User: The target is a HEAT repeat-containing protein from an unclassified Sphingomonas: MMDRDLARIVIGSAFRASRELTELVPLLKEHDDQSEDLRLGLASAIAEIGQAVLNPLFEAFPDMEAETDNLIERYGRAI

The starting nanobody, numbered sequentially: DVQLVESGGGLVQPGGSLRLSCAASESVSTWYFDAWYRQGPGEQRELVAVIWSGDTYDYADSVKGRFTISRDNAKNMVYLLMSNLRPEDTAVYYCNRGIPGPWGQGTQVTVSS

This is the structural model for those sequences.
């Protein structure tokens, strides 16, 4: 099906995008006291990345899920 | 593998209170956020409360002032204290910690006279 190298690229991009969105939260809170709805939207977007992108890839490549879990446990991040 | 198990739901009268719990098999604080979602009959799942990794707390307008999300990192627990419950709060409640995004089975909350 999908090449393993391509799957690693997509997985890595999904984690980087999620981290980048998360980093906006303190910036928005500090500079816009009415940004709560947008921050809720960010959480919803991050959860959708997990459900729509990462879950199908980890079902197809369970060894990559185990690898990712080990990295997060050991280093606190996947990439 | 991180496992999430919700509990604490039940049948309660309007105006009542419940405390939901979410047990995680590993530390809750290492990810992007901890959140509670709910899904009512025939509805899409909606976010009701979130604690971001930097300890920012956000709530949906429909639950502000009535619900309080909290966590206990030493116990790997996330909680939702629900007060002044309304029939509209009837739903299955799920916890989630963002990415990667497994969902648990949820816990049913029913608010009915």
């Amino acid at each position: 099906m999908m090449d393993r190298d391509l799957a690693r690229i997509v997985i890595g991009s999904a984690f980087r995008a999620s981290r980048e969105l998360t980093e906006l939260v303190p910036l928005l809170k500090e500079h816009d006291d009415q940004s709560e709805d947008l921050r809720l939207g960010l959480a919803s977007a991050i959860a959708e990345i997990g459900q729509a992108v990462l879950n199908p890839l980890f079902e197809a490549f369970p060894d990559m899920e185990a690898e990712t879990d080990n990295l997060i446990e050991r280093y606190g991040r996947a990439i | 593998d991180v496992q999430l198990v919700e509990s604490g739901g039940g049948l309660v009268q309007p105006g009542g209170s419940l405390r939901l719990s979410c047990a995680a098999s590993e530390s809750v604080s290492t990810w992007y956020f901890d959140a509670w979602y709910r899904q009512g009959p025939g509805e899409q799942r909606e976010l009701v409360a979130v604690i971001w990794s930097g300890d920012t707390y956000d709530y949906a307008d429909s639950v502000k002032g009535r619900f309080t999300i909290s966590r206990d990192n030493a116990k790997n627990m996330v909680y939702l204290l629900m007060s002044n419950l309304r029939p509209e709060d009837t739903a299955v409640y799920y916890c989630n910690r963002g990415i990667p995004g497994p969902w648990g089975q949820g816990t049913q909350v029913t608010v009915s006279s």

Where do they meet?

Expert: On a largely helical target surface, where nonpolar F15, V25, A43, I46 and L54 lie among charged K29, E36 and R39. Nothing here has been made or assayed; structures and outcomes alike are computed.

User: Does T56N strengthen or weaken the complex?

Expert: It is predicted to weaken it. In CDR2, threonine rests against target V25, K29 and R39; asparagine only hydrogen-bonds to K29. That exposed bond probably cannot repay the lost packing. The starting design remains the incumbent, the best so far.

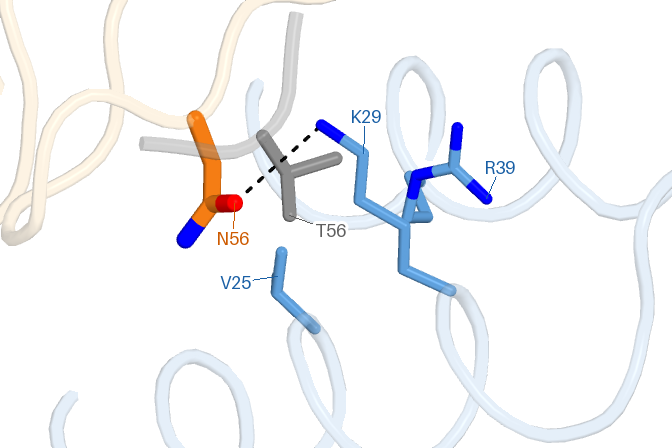
T56N beside target V25, K29 and R39, with the old side chain gray, the new orange and the target blue. Only one of the repeated predictions is pictured each time, with dashes for its possible hydrogen bonds; the description keeps to bonds found in a majority of the models.

User: What's the binding outcome of E26Y+D58T+G98Y?

Expert: No meaningful predicted shift, so the incumbent stays. T58 in CDR2 gives up the salt bridge to target R39 but escapes like-charged E36. Y98 in CDR3 reaches target F15, S18, I46 and L54, perhaps compensating. Position 26 makes no lasting contact.

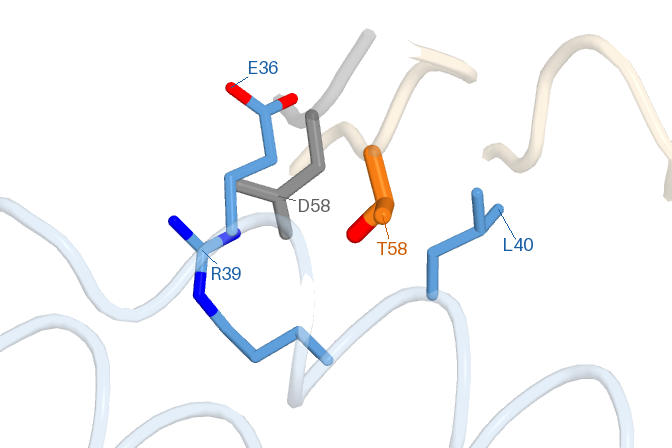
D58T with target E36, R39 and L40.

User: Does T30K+I99M make a better or worse binder?

Expert: A better one in the model, and the new incumbent. K30 gives CDR1 new contact with target I72 and E73, hydrogen-bonding to E73's backbone. M99 loses isoleucine's hold on target F15, S18, I46 and L54. Lysine looks the likelier contributor, but neither substitution is isolated.

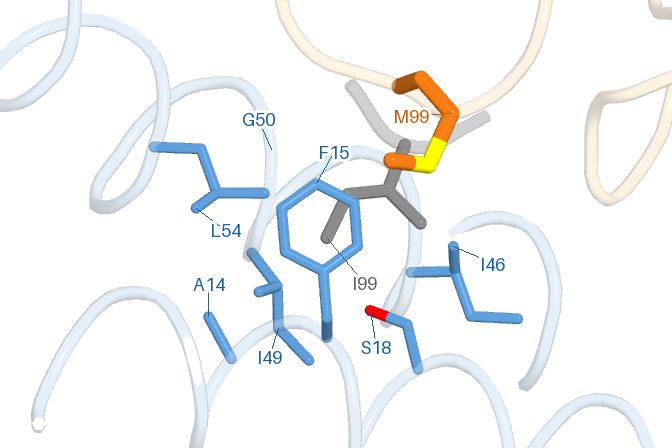
I99M near target F15, S18, I46 and L54.

User: Should I worry about Y32N+T56D?

Expert: Yes, binding is predicted to worsen, so neither is kept. N32 in CDR1 trades tyrosine's broad coverage of target S18, R19 and T22, and its bond to F15's backbone, for a hydrogen bond to T22. D56 forms a salt bridge with target K29 but abandons V25 and R39. Both sacrifice packing.

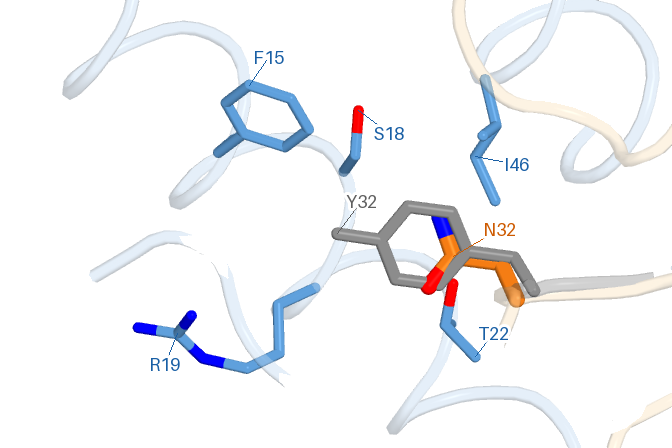
Y32N with target F15, S18, R19 and T22.

User: Is the G54S mutant predicted to bind more strongly or weakly?

Expert: More strongly, and it becomes the incumbent. Glycine offers no side chain here in CDR2, whereas serine meets target P26, plausibly filling a small gap.

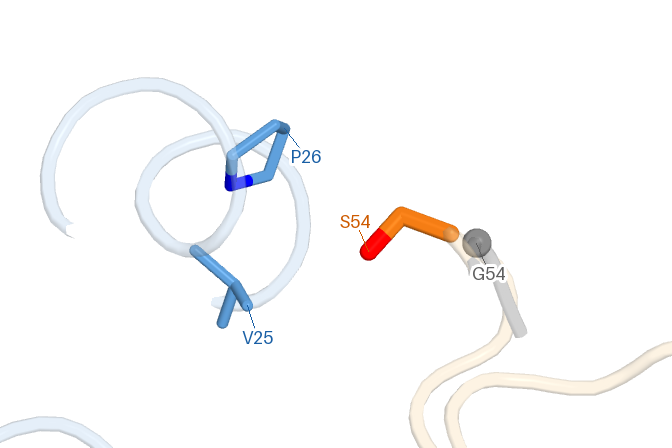
G54S beside target V25 and P26.

User: How would T56I+P100L change engagement?

Expert: It strengthens predicted engagement, and both are kept. I56 lies against target V25, P26 and K29, a largely nonpolar patch that should suit it, though binder S54 loses P26. L100 in CDR3 leaves target F15, L54 and F58 for A47 and a backbone bond to N55. Binder K30 also pairs with target D69. The credit cannot be divided.

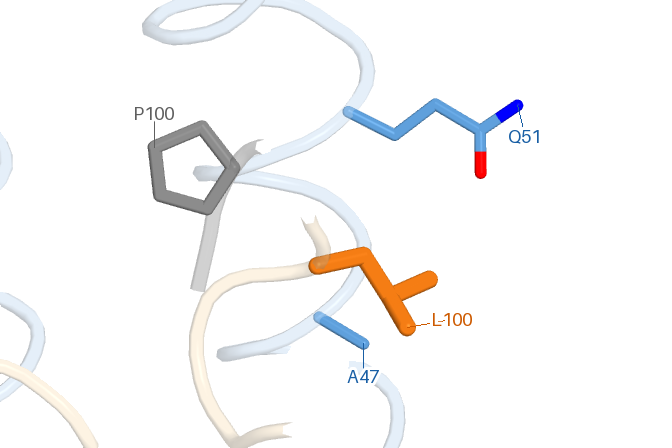
P100L near target A47 and Q51, with the old binder overlaid on the new pose.

User: Does G101L strengthen or weaken the complex?

Expert: Neither, by prediction, so it is dropped. Glycine only grazes target N55, and leucine finds no lasting partner, apparently leaving its bulk unused.

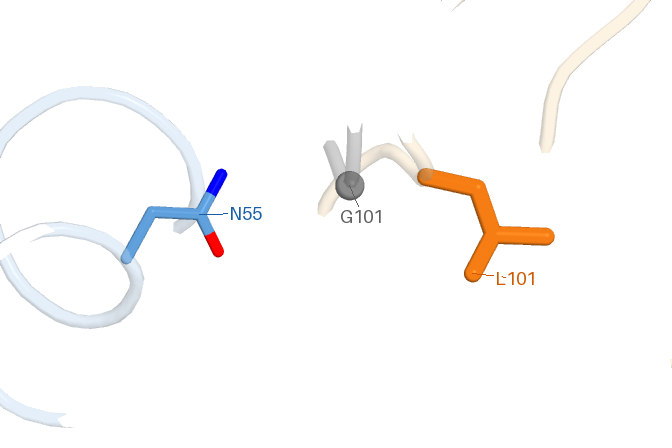
G101L near target N55.

User: What comes of E26K+S29V+S54V?

Expert: A predicted reduction; the incumbent stands. V29 in CDR1 still touches target I72 but cannot make serine's hydrogen bond to its backbone, and binder K30 loses target D69. Those losses may matter, since K26 makes no lasting contact and V54 merely brushes target P26.

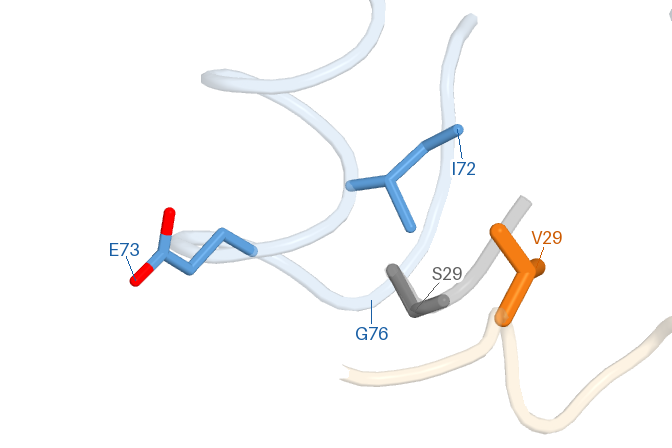
S29V with target I72, E73 and G76.

User: Would M99G give a better or worse binder?

Expert: Neither; it stays comparable in the model and is not adopted. In the incumbent, methionine now lies against target F15, S18 and L54. Glycine exchanges that for backbone hydrogen bonds to target Q51 and N55, seemingly an even trade.

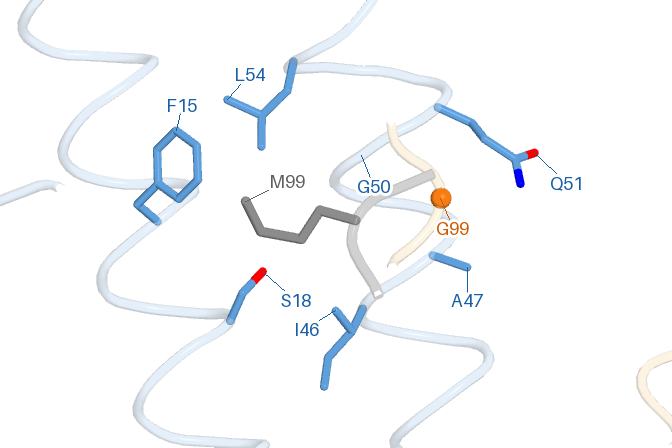
M99G near target F15, S18, Q51 and L54.

User: Might Y32L+G98Q+M99G hurt binding?

Expert: No, it is expected to enhance it, and all three are carried forward. L32 keeps target S18, R19 and T22 while releasing F15. Q98 only skims target F15, I46, A47 and G50, and G99 again bonds to Q51 and N55. Since M99G alone is neutral, the gain seems to need at least one companion, though the contacts don't reveal which.

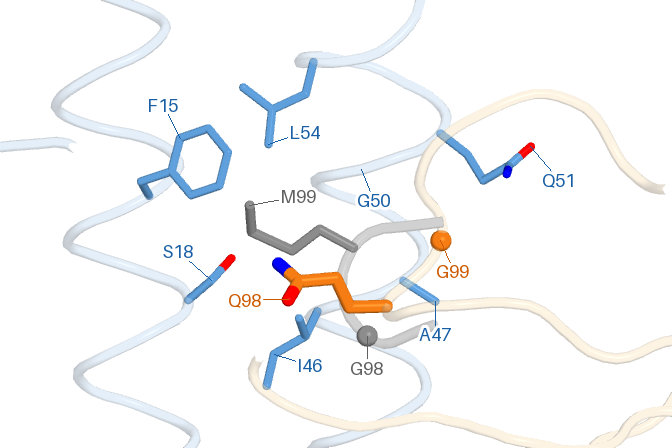
M99G and G98Q near target F15, I46, G50 and Q51.

User: What is predicted for F33R+D58Y?

Expert: Much weaker binding, so it is rejected. The mutant has no reliable modelled placement, leaving its contacts unknown. In the incumbent, CDR1's F33 covers target A43 and I46, a nonpolar spot likely to resist arginine, and D58 pairs with target R39. Either substitution could be responsible.

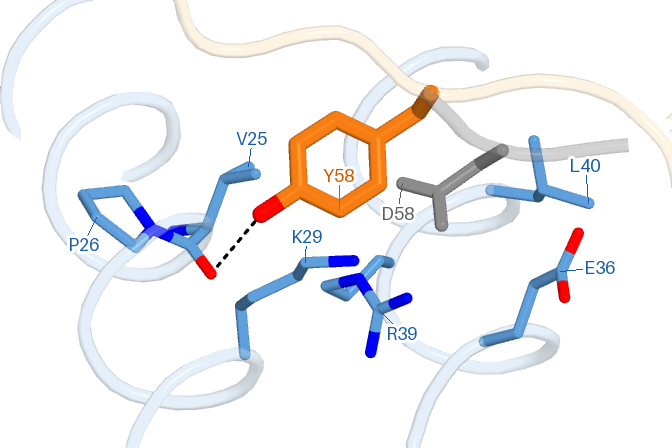
D58Y with target E36, R39 and L40.

User: How does W52I+G99S affect engagement?

Expert: It greatly weakens predicted engagement and is discarded. In CDR2, tryptophan spans target T22, V25, L42, A43 and I46; the smaller isoleucine misses V25 and L42. S99 swaps the bonds to target Q51 and N55 for one to A47's backbone. The binder shifts and its L32 loses contact, suggesting a lost anchor.

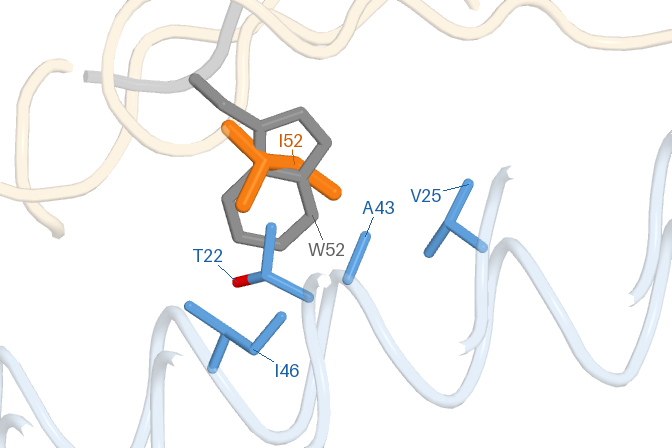
W52I with target T22, V25, A43 and I46, the old binder overlaid on the new pose.

User: Does W31S+I56K+G99P strengthen or weaken the complex?

Expert: It weakens it sharply in the model; the incumbent holds. S31 in CDR1 loses tryptophan's contact with target I72. K56 leaves target V25 and P26, touching only like-charged K29. P99 reaches target F15 and L54 but, lacking a backbone NH, forfeits the bonds to Q51 and N55. Each could contribute.

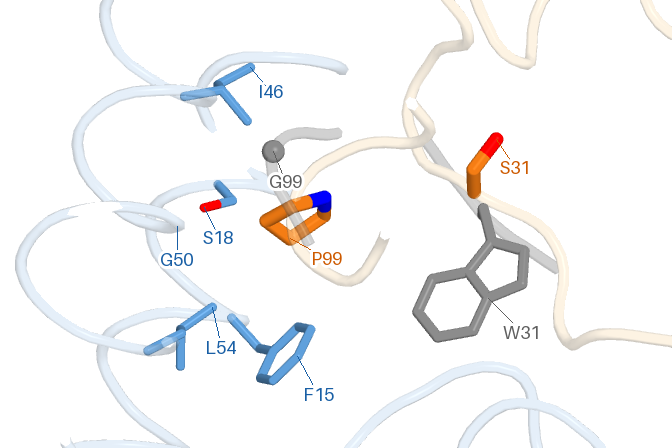
G99P and W31S, with target F15, I46 and L54 drawn and the old binder overlaid on the new pose.

User: What's the outcome of V50Q+D58A?

Expert: A large predicted reduction, so neither stays. Q50 in CDR2 still meets target A43, but brings a polar amide to a nonpolar surface. A58 loses target R39, and binder W52 and I56 lose some packing. The earlier D58T mutant tolerates losing the salt bridge, so that alone may not explain this.

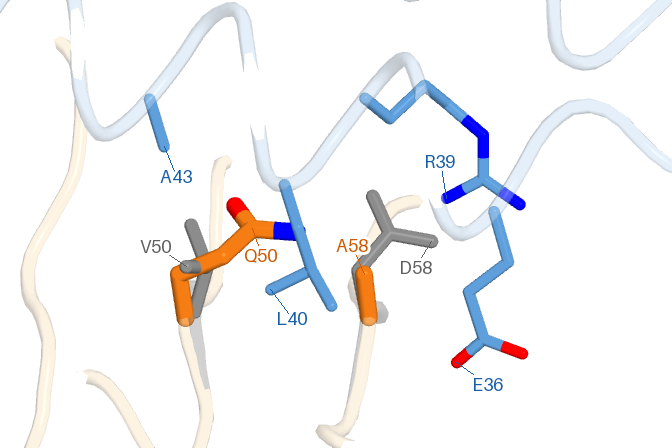
D58A and V50Q with target E36, R39, L40 and A43.

User: Is V50I+G101K a better or worse binder?

Expert: Worse, as computed, and it is set aside. I50 adds target L40 to A43, and K101 gains a salt bridge with target E59. These gains don't explain the result, though binder G99 does lose its backbone bond to target Q51.

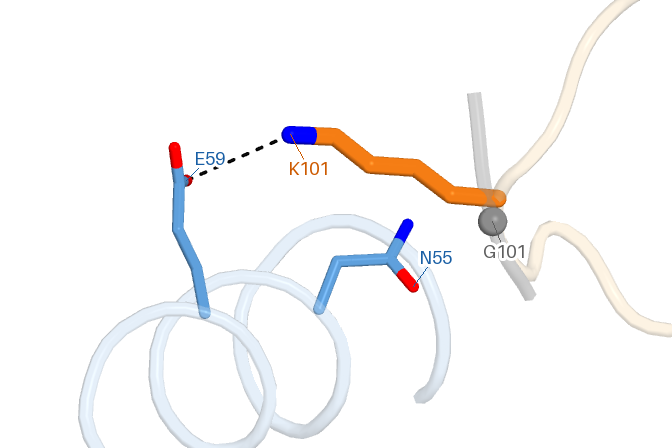
G101K with target N55 and E59.

User: Should F33Y concern me?

Expert: No, it seems to leave predicted binding alone, and the incumbent stays. The ring still covers target A43 and I46. The new hydroxyl bonds to the backbone of target A43 and A47, perhaps just repaying the cost of shedding water.

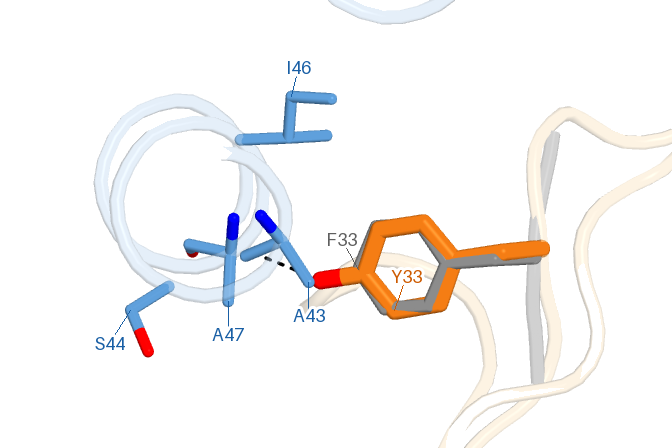
F33Y with target A43, I46 and A47.

User: Is D34M predicted to strengthen or weaken binding?

Expert: Neither, so it is not retained. This CDR1 position makes no sustained target contact with either side chain, which probably explains the indifference.

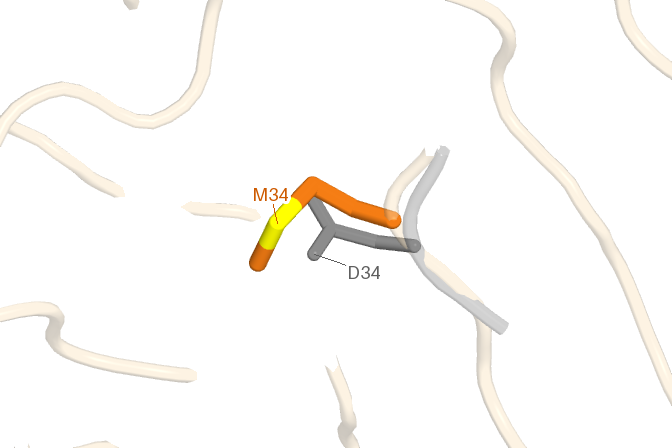
D34M, with no target residue close enough to draw.

User: How would S53R+Q98G+G99N change engagement?

Expert: It weakens predicted engagement and is dropped. R53 in CDR2 leans on target T22, which serine only grazes, while G98 gives up faint contacts. N99 reaches target F15, I46 and L54 and hydrogen-bonds to S18, but loses Q51 and N55. Binder L100 also leaves target G50 and L54, so the rearranged CDR3 may fit less well.

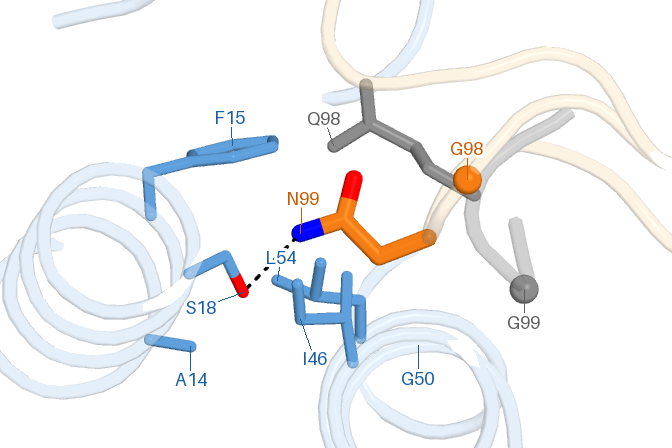
G99N and Q98G near target F15, S18, I46 and L54, with the old binder overlaid on the new pose.

User: Which design is best overall?

Expert: The one carrying T30K+Y32L+G54S+T56I+G98Q+G99 in place of I99, plus P100L. It is predicted to bind far better than the start, with a confidently modelled interface: DVQLVESGGGLVQPGGSLRLSCAASESVSKWLFDAWYRQGPGEQRELVAVIWSSDIYDYADSVKGRFTISRDNAKNMVYLLMSNLRPEDTAVYYCNRQGLGPWGQGTQVTVSS

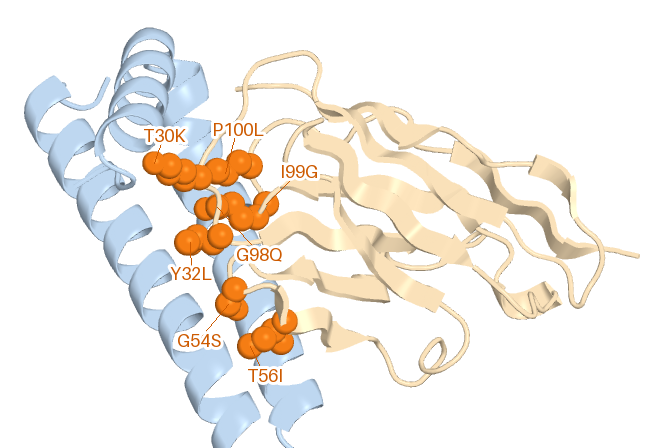
The final complex, target pale blue and binder pale orange, with changed side chains as orange spheres.

User: What does this target want from a binder?

Expert: The predictions favor a nonpolar center: aromatic side chains at binder positions 33 and 52 over target A43 and I46, valine at 50, leucine at 32 against target T22, and isoleucine at 56 against target V25 and P26. Nearby, small S54 is favored. Binder K30 and W31 hold target I72, while D58 and K64 pair with target R39 and E36. In CDR3, G99 and G101 offer backbone bonds to target Q51 and N55, with L100 against target G50 and L54.

They disfavor trading packing for polar contacts, especially at binder position 56, and added salt bridges guarantee no gain. Mutants that shrink W31 or W52, charge position 33 or make position 50 polar fare much worse, although those changes all come with other substitutions, so individual blame is uncertain.